The surface this binder covers is a broad patch of strands and loops, mixing greasy side chains with histidines and a few charged residues. It belongs to the target, a bacterial S-adenosylmethionine decarboxylase proenzyme. The binder is a 64-residue minibinder that lays two helices across the patch. Every structure and every verdict on binding here is computed from a modelled interface, not measured.

Target sequence: MREQALGRHLIVEVFDADPSLLNDAQALEQLLLDAARAAHATVIQSVFHQFSPYGVSGVVVIAESHLAIHTWPEYGYAAIDIFTCGPKMDLDAAIEVIRAGLGGRIFQIEIRRGQGVQSFQCAVGA

Starting binder: GLTEEDEKAHEKLLEVALKVKENFIKAYADDDDDDDEEIRKLALEAAGDLAGSFFFYFLYRAAQ

Predicted complex (target, then binder):
């Protein structure tokens, strides 16, 4: 049952992004909220912080877990992770929003959690 | 180093990361079910990964 993973953890790396954007907590918060909505997630809250003098750390909490970002404007680099339960969310849509908003070069890796567990299904991922 | 505002924000981010566990369990929609252990394990993994990332990033910024 290759479609029966309990969780999906998508790690997204962005290179060569605009340093000014990567240091803009409000813009990044809006971007990740837009990505969550494009993926059809249920947003619960978001918390973002711009560290002095550089860098943003933030999270969008969704019913299915989270989207988080950490930025290194000094290198034009951002690390984004999206953790979900089950296959319900449209992660491709979320990635496209991020790509369009940040530009640069994107690499991604998906880690499946709990693949093959047959006795249980995530209620939000059915 | 880090400012007082940075430290307060870090504490808030960690608090939110731990709340992810609670929200994840609630999204399961049932109270105590036979397979709650696997959901709790996945919730711990999600919250742990998130808190760990905040902690490592905080340390990076503190070292600058």
């Amino acid at each position: 049952m290759r479609e029966q993973a309990l969780g999906r953890h998508l790690i997204v790396e962005v290179f060569d992004a605009d340093p000014s954007l990567l240091n803009d907590a409000q813009a990044l918060e809006q971007l990740l909220l837009d990505a969550a909505r494009a993926a059809h997630a249920t947003v619960i809250q978001s918390v973002f912080h711009q560290f002095s003098p550089y860098g943003v750390s933030g999270v969008v909490v969704i019913a299915e877990s989270h989207l988080a970002i950490h930025t290194w404007p000094e290198y034009g680099y951002a690390a984004i992770d999206i953790f979900t339960c089950g296959p319900k969310m449209d992660l491709d849509a979320a990635i496209e929003v991020i790509r369009a908003g940040l530009g640069g070069r994107i690499f991604q890796i998906e880690i499946r959690r709990g693949q093959g567990v047959q006795s249980f299904q995530c209620a939000v991922g059915a | 180093g880090l400012t007082e505002e940075d430290e307060k924000a870090h504490e808030k981010l960690l608090e939110v990361a731990l709340k992810v566990k609670e929200n994840f369990i609630k999204a399961y929609a049932d109270d105590d079910d036979d397979d709650d252990e696997e959901i709790r394990k996945l919730a711990l993994e999600a919250a742990g990964d998130l808190a760990g990332s905040f902690f490592f990033y905080f340390l990076y910024r503190a070292a600058q």

In the starting model, the binder's Tyr57 reaches the most target residues, its Glu45 and Asp49 pair with the target's Arg113, and its Leu13 and Val16 rest on the target's Val47. Each candidate below changes the current lead, which at first is this starting design.

### Candidate 1: positions 28 and 38

Could you be kind and say whether, after Tyr28Ile + Glu38Phe, the binder is predicted to attach to the target better than before? Tyr28, on helix 1, only grazes the target's Ala123; Glu38, on helix 2, only grazes Leu6.

No, it is predicted to attach less well, and the starting design remains the current lead. Phe38 now meets Leu6, Gly114 and Val117, but Ile28 has no steady contact, and Leu42 loses Gly7 and Phe83. The extra greasy contacts evidently don't compensate, though the pair can't say which mutation costs more.

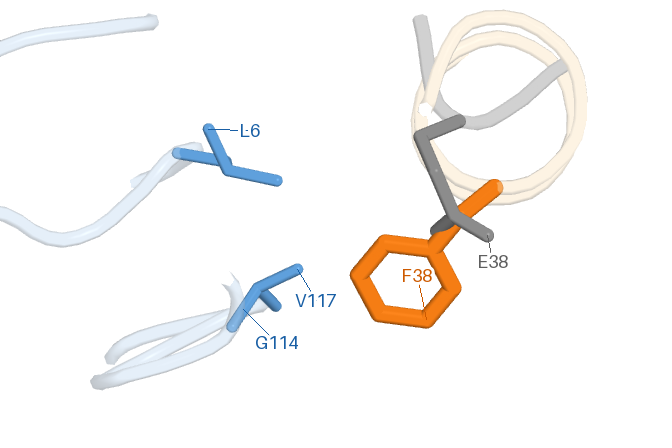
Glu38Phe near the target's Leu6, Gly114 and Val117, with the old side chain gray, the new one orange and the target's residues blue. Here and below, any dashes link polar atoms that lie close in one sampled model; a bond that most other predictions lack is treated as absent in the text.

### Candidate 2: position 50

Describe the predicted binding consequence of Leu50Tyr. Leu50, on helix 2, sits against the target's Val59 and His66.

Decline. The current lead stays as it was. Tyr50 keeps both contacts and adds Ala68, yet Val16 loses Val47, Asn23 loses Ile44 and Phe54 loses Val59. A likely reason is that the bulkier, more polar tyrosine fits less easily here than leucine.

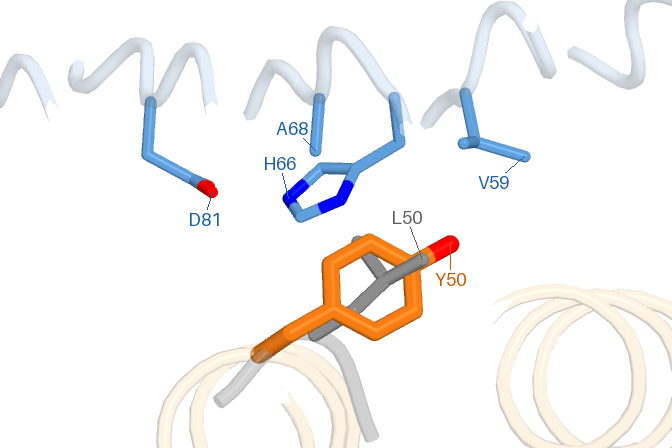
Leu50Tyr near the target's Val59, His66, Ala68 and Asp81.

### Candidate 3: positions 13 and 49

Is predicted binding to the target preserved in the Leu13Phe + Asp49Glu variant? Leu13, on helix 1, touches only the target's Val47. Asp49, on helix 2, touches His9 and forms a salt bridge, a pairing of opposite charges, with Arg113.

Preserved and improved, according to the model, so this becomes the current lead. Phe13 reaches Val47, Phe48, His49, Ser57, Gly58 and Val59, while Glu49 keeps both of the old contacts. The larger aromatic ring probably helps by covering more of the surface, but the two mutations arrive together.

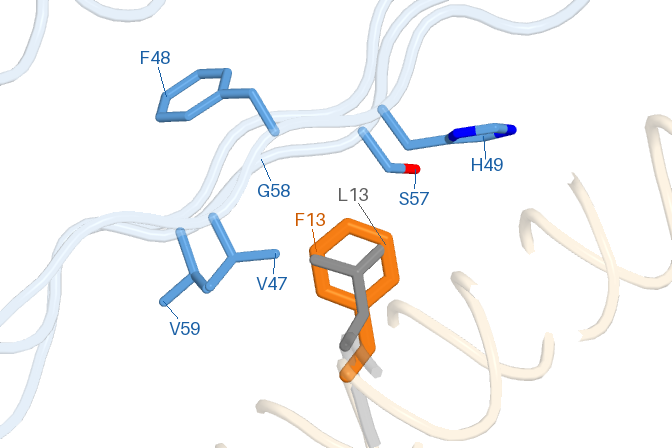
Leu13Phe near the target's Val47, Phe48, His49, Ser57, Gly58 and Val59.

### Candidate 4: position 46

Thinking about Ala46Ile for the binder. Worth it? Ala46, on helix 2, is a small side chain resting on the target's Phe83.

Probably, yes. A gain in binding is predicted, and the mutation is carried forward. Ile46 still rests on Phe83, and Asp35 picks up Val117, although Leu42 loses Phe83, Glu49 loses His9 and Leu50 loses Val59. Isoleucine likely offers Phe83 more nonpolar surface than alanine can.

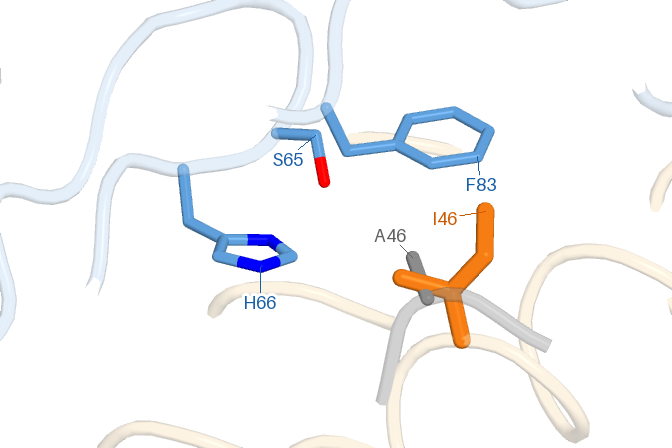
Ala46Ile near the target's Ser65, His66 and Phe83.

### Candidate 5: position 38

With respect to the target, is the Glu38Lys variant predicted to bind more tightly than the current lead? Glu38, at the start of helix 2, now lies against the target's Val117.

No, predicted binding is essentially unchanged, and the lead keeps its glutamate. Lys38 touches Val117 too. Reversing the charge matters little, perhaps because the contact is with a nonpolar residue that has no charge to answer.

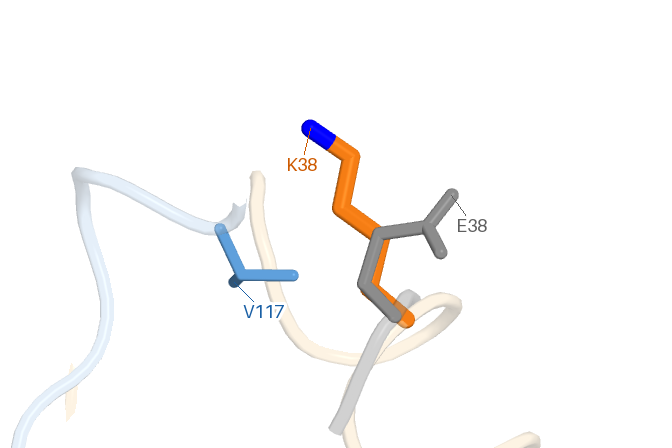
Glu38Lys near the target's Val117.

### Candidate 6: position 27

Before I put Ala27Glu on the order sheet, tell me: is it predicted to hurt binding to the target? Ala27, on helix 1, lies at the margin, with only a slight contact to the target's Ala63.

No, it's essentially neutral in the prediction, and the lead is unchanged. Glu27 has the same slight contact, while Asp35 loses Val117. A side chain that meets so little of the target probably has little say in binding.

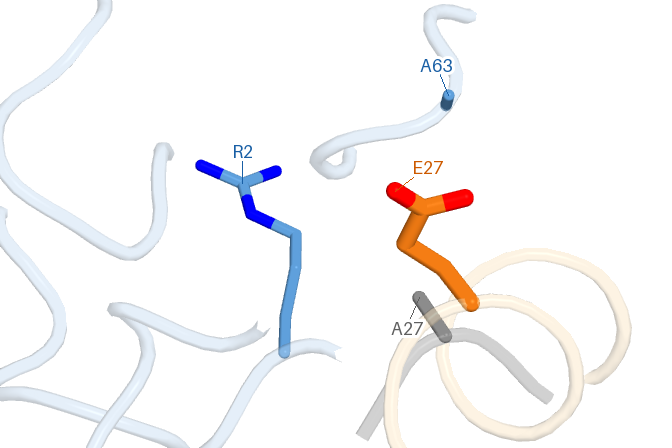
Ala27Glu near the target's Arg2 and Ala63.

### Candidate 7: position 13

Could you be kind and say whether, after Phe13Asp, the binder is predicted to attach to the target better than before? Phe13 spans the target's Val47, Phe48, His49, Ser57, Gly58 and Val59.

No, it is expected to attach less well, so Phe13 stays. Asp13 keeps only a faint contact with Ser57; a new hydrogen bond from Tyr28 to the backbone of Leu6 doesn't make up for that. A short, charged side chain is likely a poor substitute for a ring among valines and a phenylalanine.

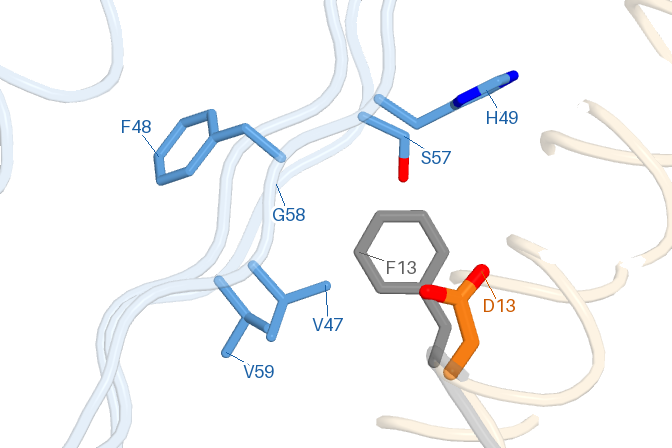
Phe13Asp near the target's Val47, Phe48, His49, Ser57, Gly58 and Val59.

### Candidate 8: position 30

Describe the predicted binding consequence of Asp30Lys. Asp30 sits in the loop between the helices and has no steady contact with the target.

None. The lead stays the same. Lys30 finds no steady partner either, though Ile39 gains Phe120. Even a full reversal of charge probably matters little this far from the target.

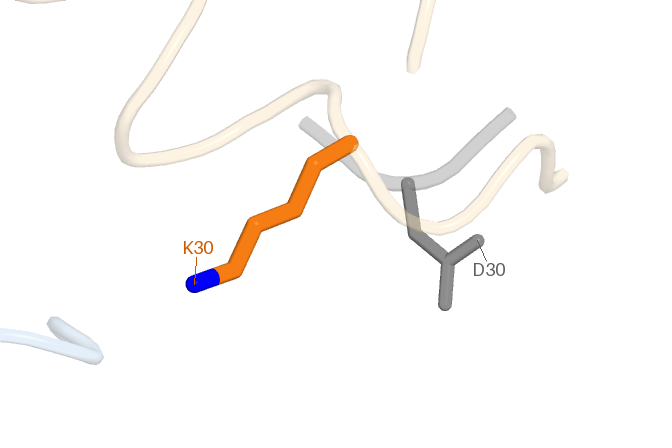
Asp30Lys, with no target residue close enough to be drawn.

### Candidate 9: position 23

Is predicted binding to the target preserved in the Asn23Ile variant? Asn23, on helix 1, lightly brushes the target's Ile44, Val61, Ile62 and Ala63.

Yes, essentially preserved, but with no gain to carry forward. Ile23 settles more firmly on Ile44 and Ala63. Lys19 gains a hydrogen bond to Gln45, and Tyr28 one to the backbone of Leu6, while Val20 loses Ser65 and Asp35 loses Val117. These gains and losses may simply offset one another.

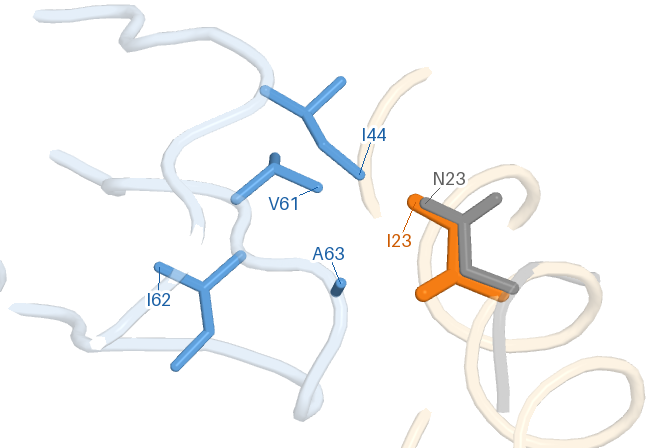
Asn23Ile near the target's Ile44, Val61, Ile62 and Ala63.

### Candidate 10: position 45

Thinking about Glu45Tyr for the binder. Worth it? Glu45, on helix 2, holds a salt bridge with the target's Arg113.

Probably not; binding is predicted to fall, and Glu45 stays in the lead. Tyr45 still lies against Arg113 and hydrogen-bonds to it, but it brings no negative charge. Losing that charge next to a positive arginine is the likeliest cost.

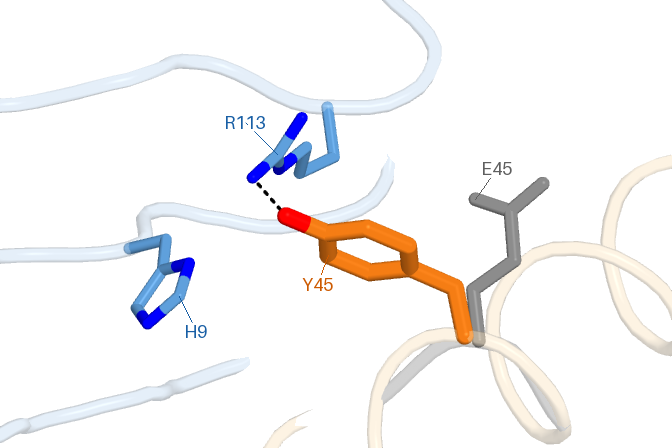
Glu45Tyr near the target's His9 and Arg113.

### Candidate 11: positions 6 and 54

With respect to the target, is the Asp6Ala + Phe54Gly variant predicted to bind more tightly than the current lead? Asp6, on helix 1, hydrogen-bonds to the target's His49 and touches Phe51. Phe54, on helix 2, covers Val59 and His70.

No; predicted binding is far weaker, and the lead is kept. The model no longer settles on a trustworthy placement, so there are no new contacts to read. Both mutations cut a side chain back sharply, removing a polar partner and an aromatic ring, but their shares of the loss can't be separated.

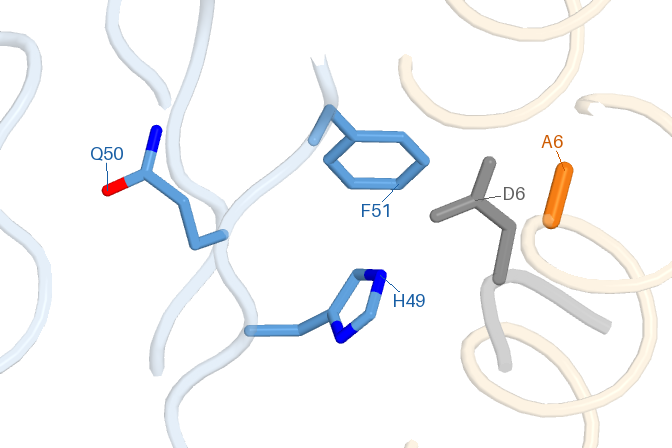
Asp6Ala, laid onto the earlier design's pose, near the target's His49, Gln50 and Phe51.

### Candidate 12: position 5

Before I put Glu5Asp on the order sheet, tell me: is it predicted to hurt binding to the target? Glu5, near the start of helix 1, makes only a marginal contact with the target's His49.

No, it's essentially neutral by prediction, and the lead doesn't change. Asp5 has the same marginal contact, and Ala27 gains a backbone-to-backbone hydrogen bond with Ala123. The swap keeps the negative charge and shortens the side chain only slightly, which fits the small effect.

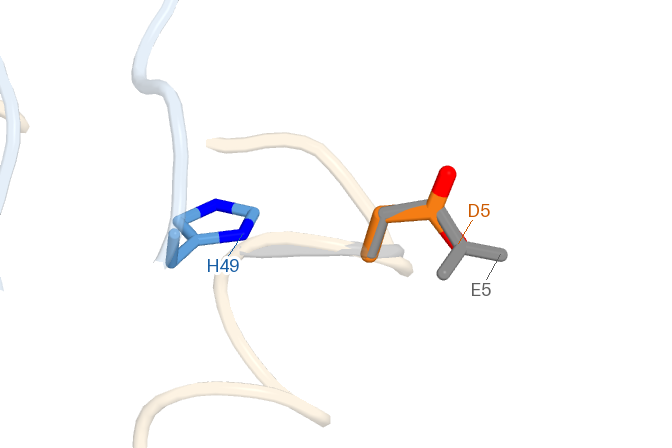
Glu5Asp near the target's His49.

### Candidate 13: position 23

Could you be kind and say whether, after Asn23Gln, the binder is predicted to attach to the target better than before? Asn23 still has only light contact with the target's Ile44, Val61, Ile62 and Ala63.

No, about as before, so Asn23 remains. Gln23 brushes the same four residues. Val20 gains His66, Tyr28 gains a hydrogen bond to the backbone of Leu6, and Asp35 loses Val117. Glutamine is polar like asparagine and only a little longer, so a small effect is unsurprising.

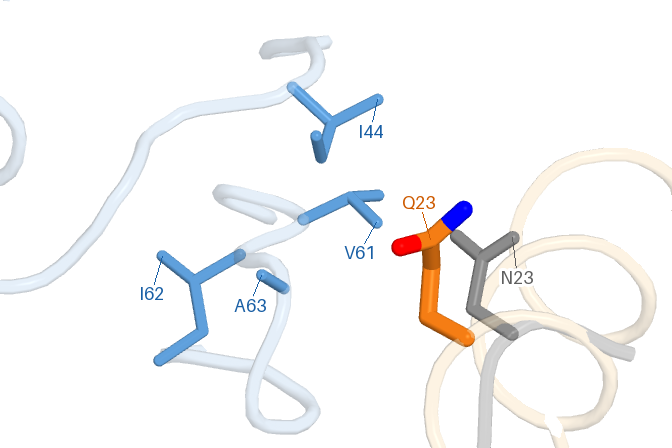
Asn23Gln near the target's Ile44, Val61, Ile62 and Ala63.

### Candidate 14: positions 42, 57 and 58

Describe the predicted binding consequence of the Leu42Ile + Tyr57Phe + Phe58Leu variant. All three lie on helix 2. Leu42 touches the target's Leu6 and Arg113, and Phe58 touches Phe51. Tyr57 touches Phe51, Gly55, Val56, Ser57, His70, Thr71 and Trp72, and hydrogen-bonds to the backbone of Val56 and Thr71.

Decline, and a large one; the lead stands. Ile42 and Leu58 keep their partners, but Phe57 retains only Phe51, His70, Thr71 and Trp72, with no hydrogen bonds. Phe13 also loses Phe48 and His49. The missing tyrosine hydroxyl is a plausible contributor, though three mutations together prove nothing about one.

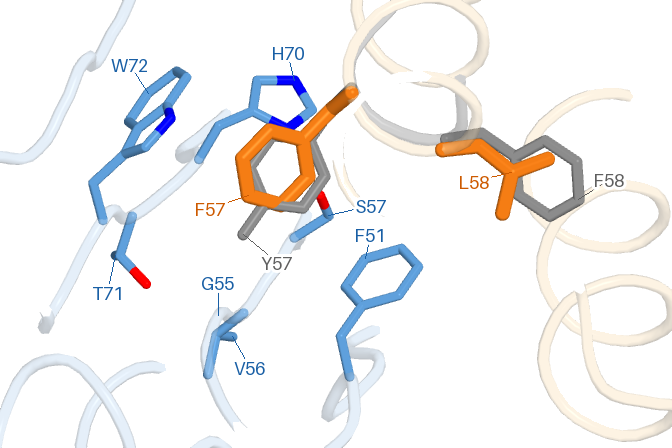
Tyr57Phe and Phe58Leu near the target's Phe51, Gly55, Val56, Ser57, His70, Thr71 and Trp72.

### Candidate 15: positions 16, 28 and 58

Is predicted binding to the target preserved in the Val16Ala + Tyr28Phe + Phe58Met variant? Val16, on helix 1, touches the target's Val47 and Val59. Tyr28 touches Glu64 and Cys85 and hydrogen-bonds to the backbone of Cys85. Phe58 touches Phe51.

Preserved and improved, the model suggests, so all three mutations enter the current lead. Phe28 trades its hydrogen bond for contacts with Leu6, Cys85, Phe120, Gln121 and Cys122. Ala16 has only slight contacts, Met58 keeps Phe51, and Phe13 loses Phe48 and His49. A nonpolar ring may suit the greasy surroundings of position 28, but the gain belongs to the trio.

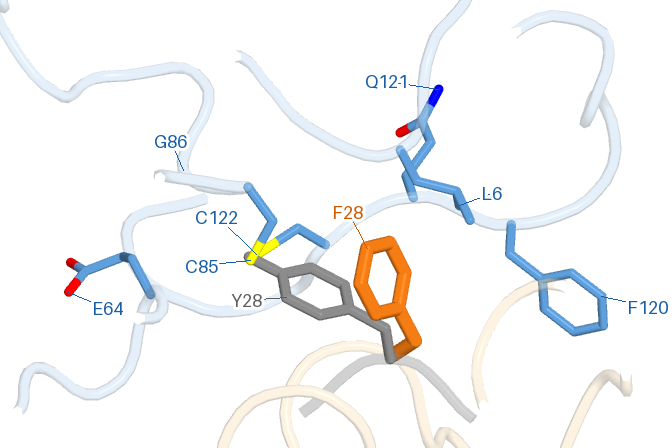
Tyr28Phe near the target's Leu6, Glu64, Cys85, Gly86, Phe120, Gln121 and Cys122.

### Candidate 16: positions 19 and 58

Thinking about Lys19Leu + Met58Phe for the binder. Worth it? Lys19, on helix 1, touches the target's Val61, and Met58 touches Phe51.

Not for binding; no change is expected, and the lead keeps Lys19 and Met58. Leu19 adds Gln45 to Val61, and Phe58 still meets Phe51. Phe13 regains Phe48 and His49, while Phe54 loses Phe51 and Ser57. Gains and losses may balance, but the contacts don't settle it.

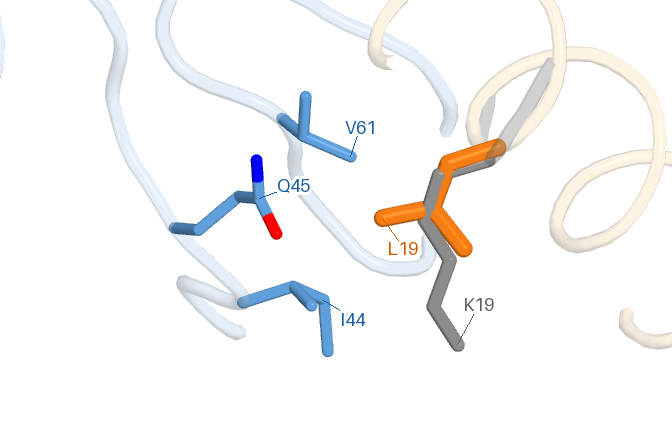
Lys19Leu near the target's Ile44, Gln45 and Val61.

### Candidate 17: position 57

With respect to the target, is the Tyr57His variant predicted to bind more tightly than the current lead? Tyr57 still has its wide set of contacts, from Phe51 to Trp72, and its hydrogen bonds to the backbone of Val56 and Thr71.

No, predicted binding is essentially unchanged, and Tyr57 stays. His57 touches Phe51, Gly55, His70 and Trp72, and hydrogen-bonds to Ser57 and the backbone of Thr71; Tyr60 gains a hydrogen bond to Tyr75. Histidine, like tyrosine, is both aromatic and polar, which may be why it serves.

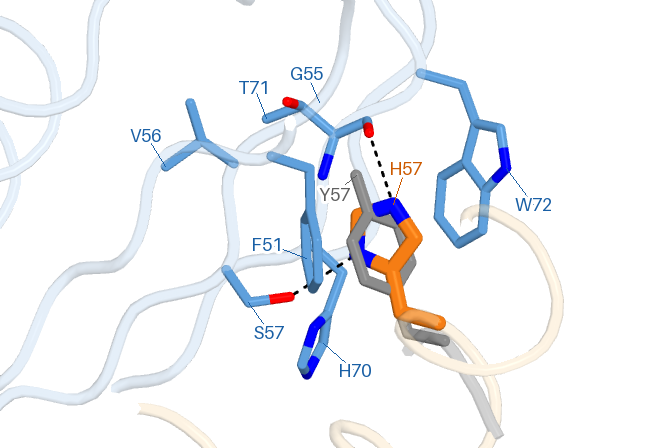
Tyr57His near the target's Phe51, Gly55, Val56, Ser57, His70, Thr71 and Trp72.

### Where the lead ends up

The best design overall is the lead set by Val16Ala + Tyr28Phe + Phe58Met, which also carries Leu13Phe, Asp49Glu and Ala46Ile. It is predicted to bind far better than the starting design.

Final binder: GLTEEDEKAHEKFLEAALKVKENFIKAFADDDDDDDEEIRKLALEIAGELAGSFFFYMLYRAAQ

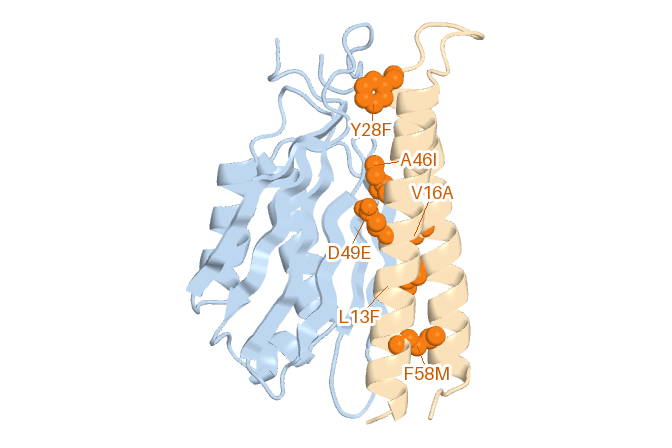
The whole final complex, with the target pale blue, the binder pale orange, and the side chains that differ from the start as orange spheres.

### What this target wants from a binder

The predictions favor a broad nonpolar side chain at position 13, facing the target's Val47 and Val59; phenylalanine serves, and aspartate alone costs binding. They favor isoleucine over alanine at 46, against Phe83, and leucine over tyrosine at 50.

Near Arg113, they favor negative charge. Replacing Glu45 with tyrosine weakens predicted binding even though a hydrogen bond forms, and a glutamate at 49 keeps its salt bridge.

Position 57 favors a ring that can also hydrogen-bond: tyrosine and histidine fare alike, while phenylalanine appears only in a trio that does far worse. At 28, phenylalanine belongs to a winning trio and isoleucine to a losing pair, a hint in favor of an aromatic. Position 58 meets Phe51 with phenylalanine, methionine or leucine. Asp6 and Phe54 are best left in place, since trimming both together is predicted to be very costly.

Positions 5, 23, 27 and 30 tolerate the changes tried, as does 38 when glutamate becomes lysine, so they offer little leverage. What to avoid is a charge at 13, the loss of Glu45's charge, and cutting back several well-buried contacts at once.